Scientist: The target is a DUF29 family protein from Microcystis.

Target sequence: MWNDRKFGQKSTHCLKLCYTDYVEDYRGWQETIRRSQRELEELLRDSPSLKPYWDQVFLDCYATALKSLRDNPDYQSFNLPDDCPFPQEISQILQKKVWRLNYL

Starting minibinder: GLELAEISVEMFPNGAPNLLIPIDEEGNFLIIPRKDVESIEYEKGENSSTITIYFKDSDRYLVFTLELEKDGTLVLELTIYKKQN

Computed backbone of the complex, before any changes:
């Protein structure tokens, strides 16, 4: 089965970055998200038969992350959304991308 | 698709204090506090979408462009400008 714990970490840390002001932790949270995203991309490229299950796994991971944060006193003051606000469509995850960053 | 502005709205839902703007293939992104944003402009072209973000009390603004090429490649371009005095 999917490694729900690792992808639950991605959802949890996205919520923390979007909805909290604990800025001293942002860098560590970004690193966790990056690693989790890379592992997801590798898994789906290596095991394409898993793609049809992604939508349900993603929703399950969000629900788990939401409950975990709402049960944690350190995060109870933040208004976390009931419905997942993050786009995680499988085609966008695997789409070939070219990035440009310009500093003018 | 060409829904980057819609993606940014989804990443910046009602009540969310921060917007996450991806900046490179290494998985880095900018964290933009909503309280620092003066305005956001959206422009959608035939095969592109552009978001412009202006900041309160800053001479900087961002232009983020999502462009879909013919072969299906998504080109994401973030340009950080300094306002002219």

All structures and binding effects here are computed, not measured.

What happens with Ile31Tyr and Leu76Trp in the binder?

Colleague: This mutant badly underperforms the starting design, our reference, in silico. Ile31 originally rests against target Tyr26, and Leu76 against target Lys97 and Trp99. Larger rings may crowd these sites, but the mutant has no reliable pose to confirm that.

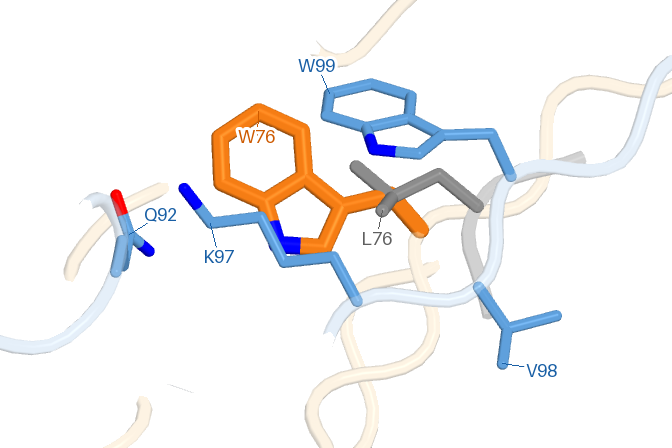
Leu76Trp near target Lys97 and Trp99, with the old side chain gray, the new one orange and target residues blue. Here and below, any dashes link polar atoms that lie close in one sampled model; the discussion ignores those that don't recur across predictions.

Scientist: What about Leu76Lys with Leu78Ala?

Colleague: The pair is predicted to destabilize the complex. Both leucines sit on a binder strand that pairs with the target's backbone, and Leu78 also meets target Leu101. The new contacts are uncertain, but adding charge and shortening a side chain probably sacrifice hydrophobic packing.

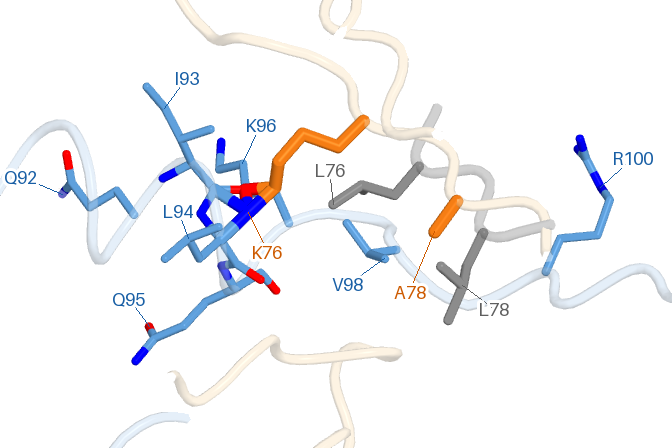
Leu76Lys and Leu78Ala, with target Lys96, Val98 and Arg100.

Scientist: And Ile23Val with Glu26Gln?

Colleague: The modelled interface is about as good as before, so the reference stays. Either residue at binder position 23 only grazes target Trp99. Glu26 brushes target Arg34 and Arg38, and Gln26 just Arg34, suggesting these loop side chains contribute little.

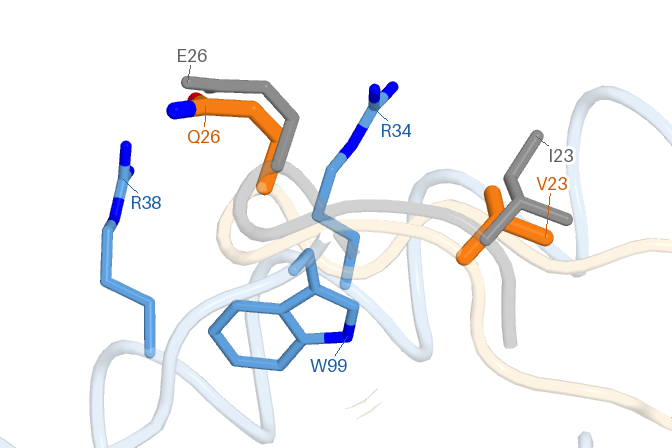
Ile23Val and Glu26Gln, with target Arg34, Arg38 and Trp99.

Scientist: How do Glu26Asp and Leu74Arg fare?

Colleague: The modelled interface deteriorates sharply. Leu74 lies against target Gln95 and Lys97 while its backbone pairs with target Lys96 and Val98. No dependable pose emerges, but since position 26 is peripheral, I suspect the arginine, which brings positive charge near those lysines.

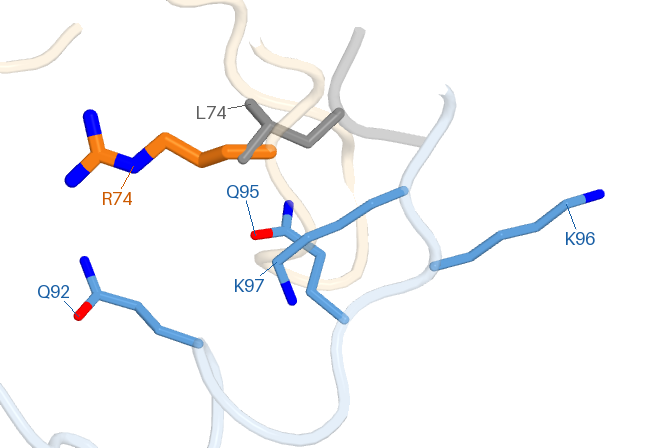
Leu74Arg laid onto the reference pose, with target Gln95, Lys96 and Lys97.

Scientist: What do Asn18Ser and Leu78Trp do?

Colleague: They are predicted to destabilize the complex greatly. Asn18, on the binder's first strand, hydrogen-bonds to target Tyr26 and the backbone of target Leu17, Cys18 and Thr20. Serine may be too short to sustain that network, and tryptophan too bulky beside target Leu101. The mutant's placement is unresolved, and either could be responsible.

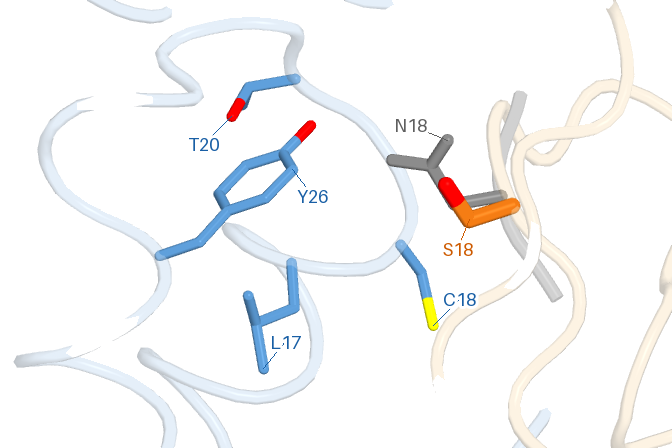
Asn18Ser laid onto the reference pose, with target Leu17, Cys18, Thr20 and Tyr26.

Scientist: And Glu25Lys with Phe29Gln?

Colleague: That mutant underperforms in silico. The binder's loop residue Glu25 leans on target Trp99, while Phe29, on the second strand, contacts target Leu17, Gln30 and Ile33. Polar glutamine may suit that largely hydrophobic patch poorly, though without a trustworthy pose the charge reversal is equally suspect.

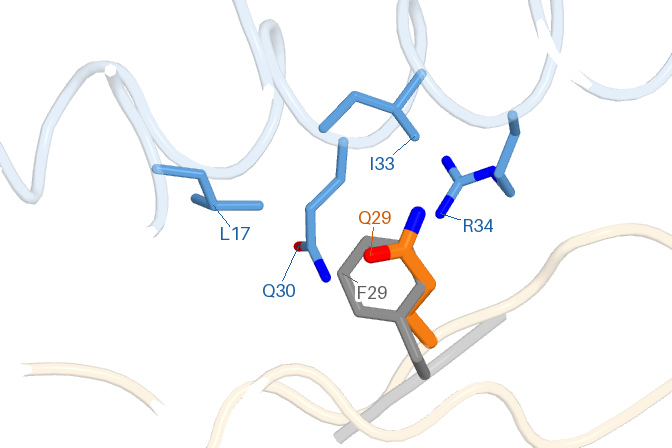
Phe29Gln, with target Leu17, Gln30, Ile33 and Arg34.

Scientist: What about Val75Thr alone?

Colleague: It roughly matches the reference in silico and is not kept. Valine, on the pairing strand, sits against target Arg100, whereas threonine only skims it and target Val98. Binder Asn28 also loses its hydrogen bond to target Arg34. Threonine's similar branched shape may preserve the strand.

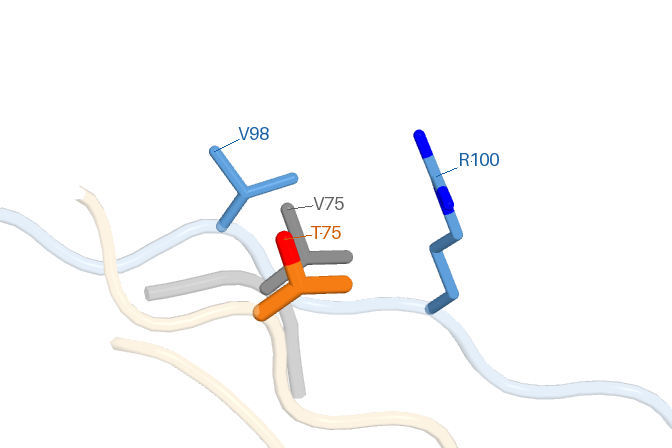
Val75Thr, with target Val98 and Arg100.

Scientist: How about Asn18Val with Thr79Tyr?

Colleague: A large destabilization is predicted. Valine cannot make Asn18's side-chain hydrogen bonds, and tyrosine replaces a small residue that hydrogen-bonds to target Asn102 and touches target Leu104. Lost polar contacts are a plausible cause, although the new arrangement is uncertain.

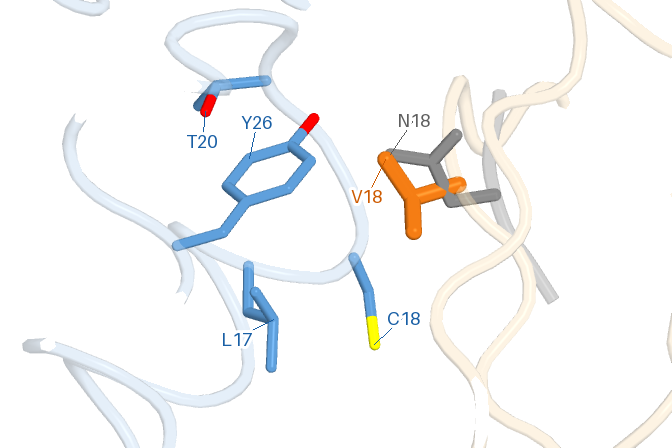
Asn18Val, with target Leu17, Cys18, Thr20 and Tyr26.

Scientist: And Leu20Glu with Gly72Ala?

Colleague: The modelled interface deteriorates severely, leaving no credible pose. Leu20 normally covers target Leu17 and Cys18, where burying a carboxylate should be costly. Gly72 makes a backbone hydrogen bond to target Gln95, possibly in a geometry that alanine disfavors.

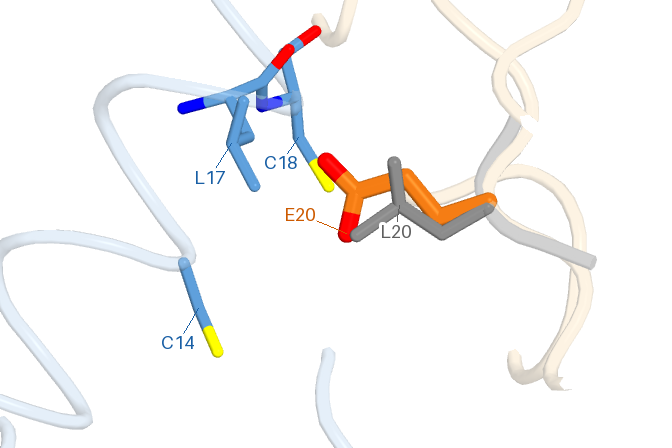
Leu20Glu laid onto the reference pose, with target Cys14, Leu17 and Cys18.

Scientist: What comes of Phe29Met with Leu76Tyr?

Colleague: In silico, it underperforms the reference. Methionine puts a flexible chain where the ring meets target Leu17 and Ile33, and tyrosine adds bulk near target Trp99. Their contacts cannot be assigned reliably. Every Leu76 replacement so far accompanies a setback, hinting that leucine fits best, but none is isolated.

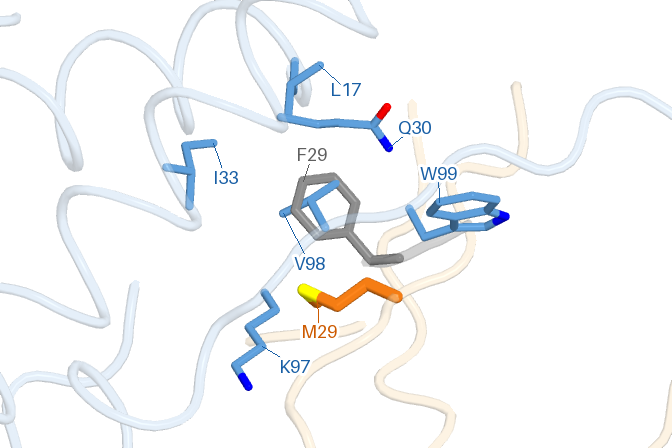
Phe29Met, with target Leu17, Gln30, Ile33 and Trp99.

Scientist: What about Phe64Arg?

Colleague: The modelled interface improves, and this mutant becomes the reference. Phe64, on the binder's fifth strand, has no consistent target contact, and arginine only brushes target Trp99. Arginine can interact favorably with aromatic rings, but so faint a contact does not explain the gain.

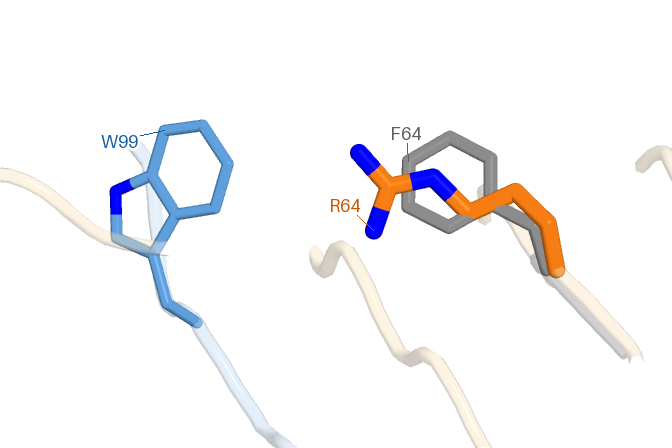
Phe64Arg, with target Trp99.

Scientist: And Glu10Lys with Leu68Gln?

Colleague: It underperforms the new reference by a wide margin in silico, with no settled pose. Glu10, in a loop, makes no lasting target contact, and Leu68 scarcely reaches target Gln95. The contacts offer no explanation, though a polar residue at strand position 68 might disturb the binder's own fold.

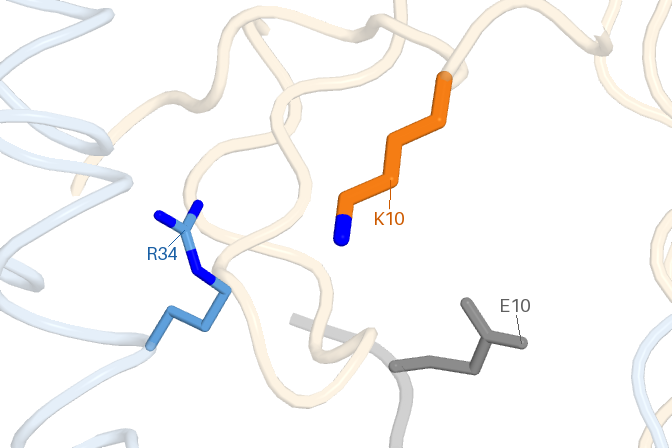
Glu10Lys laid onto the reference pose, with target Arg34.

Scientist: What does Glu26Lys do?

Colleague: Predicted stability is essentially unchanged, so the reference stands. Lysine still grazes target Arg34 but not Arg38, and binder Arg60 loses a hydrogen bond to the backbone of target Leu104. Tolerance of a charge reversal suggests that position 26 forms no important salt bridge.

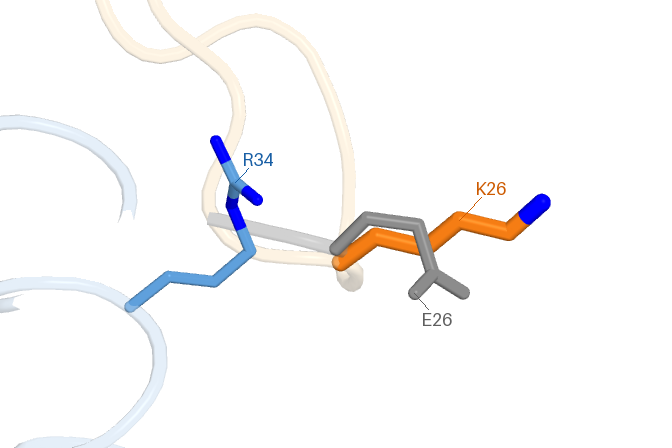
Glu26Lys, with target Arg34.

Scientist: How do Ala5Pro and Glu25Asp fare?

Colleague: Together they are predicted to stabilize the complex, and both join the reference. Asp25 keeps glutamate's packing against target Trp99 and adds a hydrogen bond to it, perhaps because the shorter chain positions its carboxylate better. Pro5 trades a faint contact with target Gln92 for one with Gln95 and may stiffen its loop. Neither earns the credit alone.

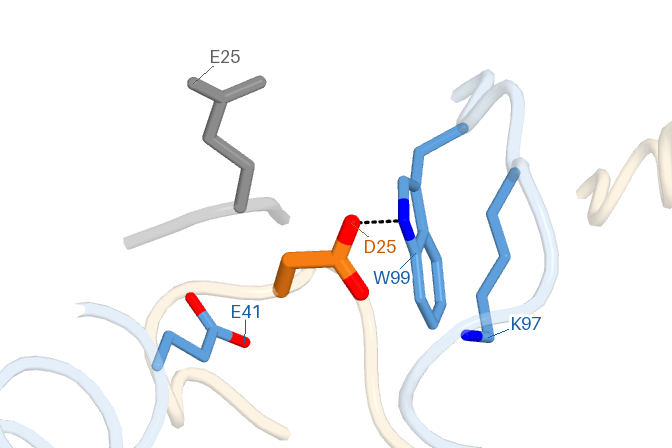
Glu25Asp, with target Glu41, Lys97 and Trp99.

Scientist: And Asn28Asp with Phe29Leu?

Colleague: This mutant outperforms the reference in silico and replaces it. Where Asn28 hydrogen-bonds to target Arg34, aspartate forms a salt bridge. Leu29 retains phenylalanine's contact with target Ile33 and makes a backbone hydrogen bond to target Gln30, absent in the preceding reference. Charge pairing with preserved hydrophobic packing plausibly explains the joint gain.

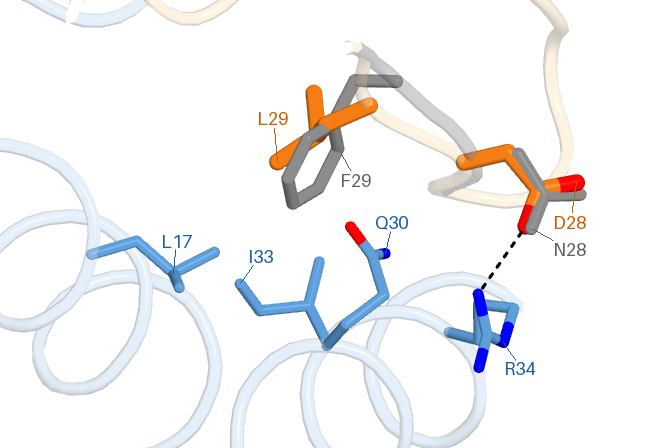
Asn28Asp and Phe29Leu, with target Leu17, Gln30, Ile33 and Arg34.

Scientist: What about Pro17Ile with Asp25Asn?

Colleague: The modelled interface deteriorates steeply, so neither is kept. Pro17 rests on target Tyr19 and may shape the loop leading into binder Asn18, while asparagine removes the charge from the residue bonded to target Trp99. With no convincing pose, either loss could matter.

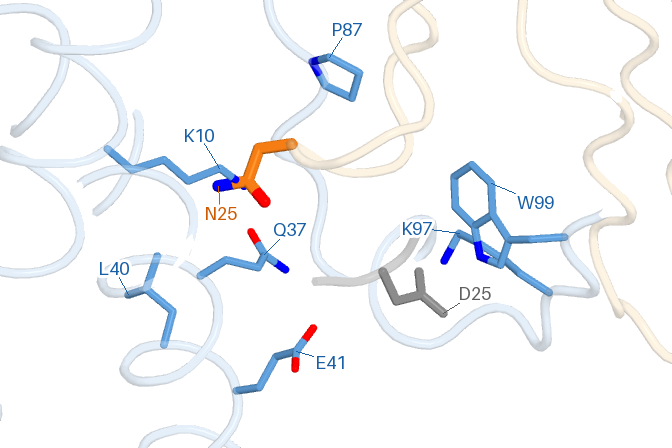
Asp25Asn laid onto the reference pose, with target Glu41, Lys97 and Trp99.

Scientist: Which design is best overall?

Colleague: The one carrying Ala5Pro, Glu25Asp, Asn28Asp, Phe29Leu and Phe64Arg. It far outperforms the start in silico, and its interface is predicted with confidence.

Its sequence: GLELPEISVEMFPNGAPNLLIPIDDEGDLLIIPRKDVESIEYEKGENSSTITIYFKDSDRYLVRTLELEKDGTLVLELTIYKKQN

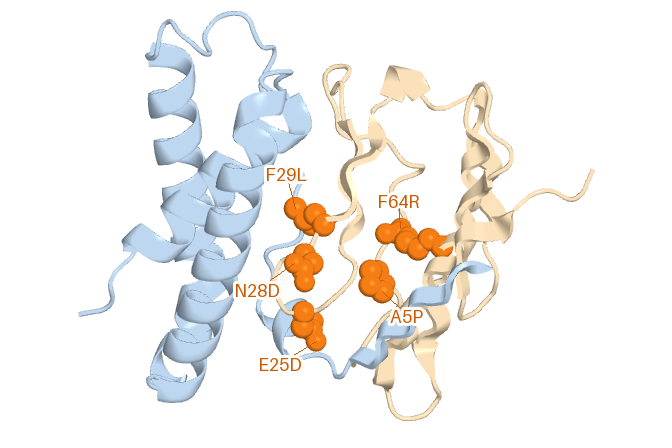
The final complex, with the target pale blue, the binder pale orange and side chains that differ from the start as orange spheres.

Scientist: So what does this target want from a binder?

Colleague: The predictions favor a binder strand, residues 72 to 82, running along target Gln95 to Leu104 through backbone hydrogen bonds, with leucines at 74, 76 and 78. Against the target's helices, they favor binder Pro17, the hydrogen-bonding Asn18, and moderately sized hydrophobic side chains at 20, 29 and 31. Short acidic residues at binder positions 25 and 28 appear to suit target Trp99 and Arg34, respectively, and binder Arg64 helps for unclear reasons.

Binder positions 23, 26 and 75 tolerate the substitutions tried. The predictions argue against charges or large rings replacing the pairing strand's leucines, polar residues at 20, 29 or 68, and losing Asn18. Most of these lessons come from paired substitutions, so the preference at each position remains an inference.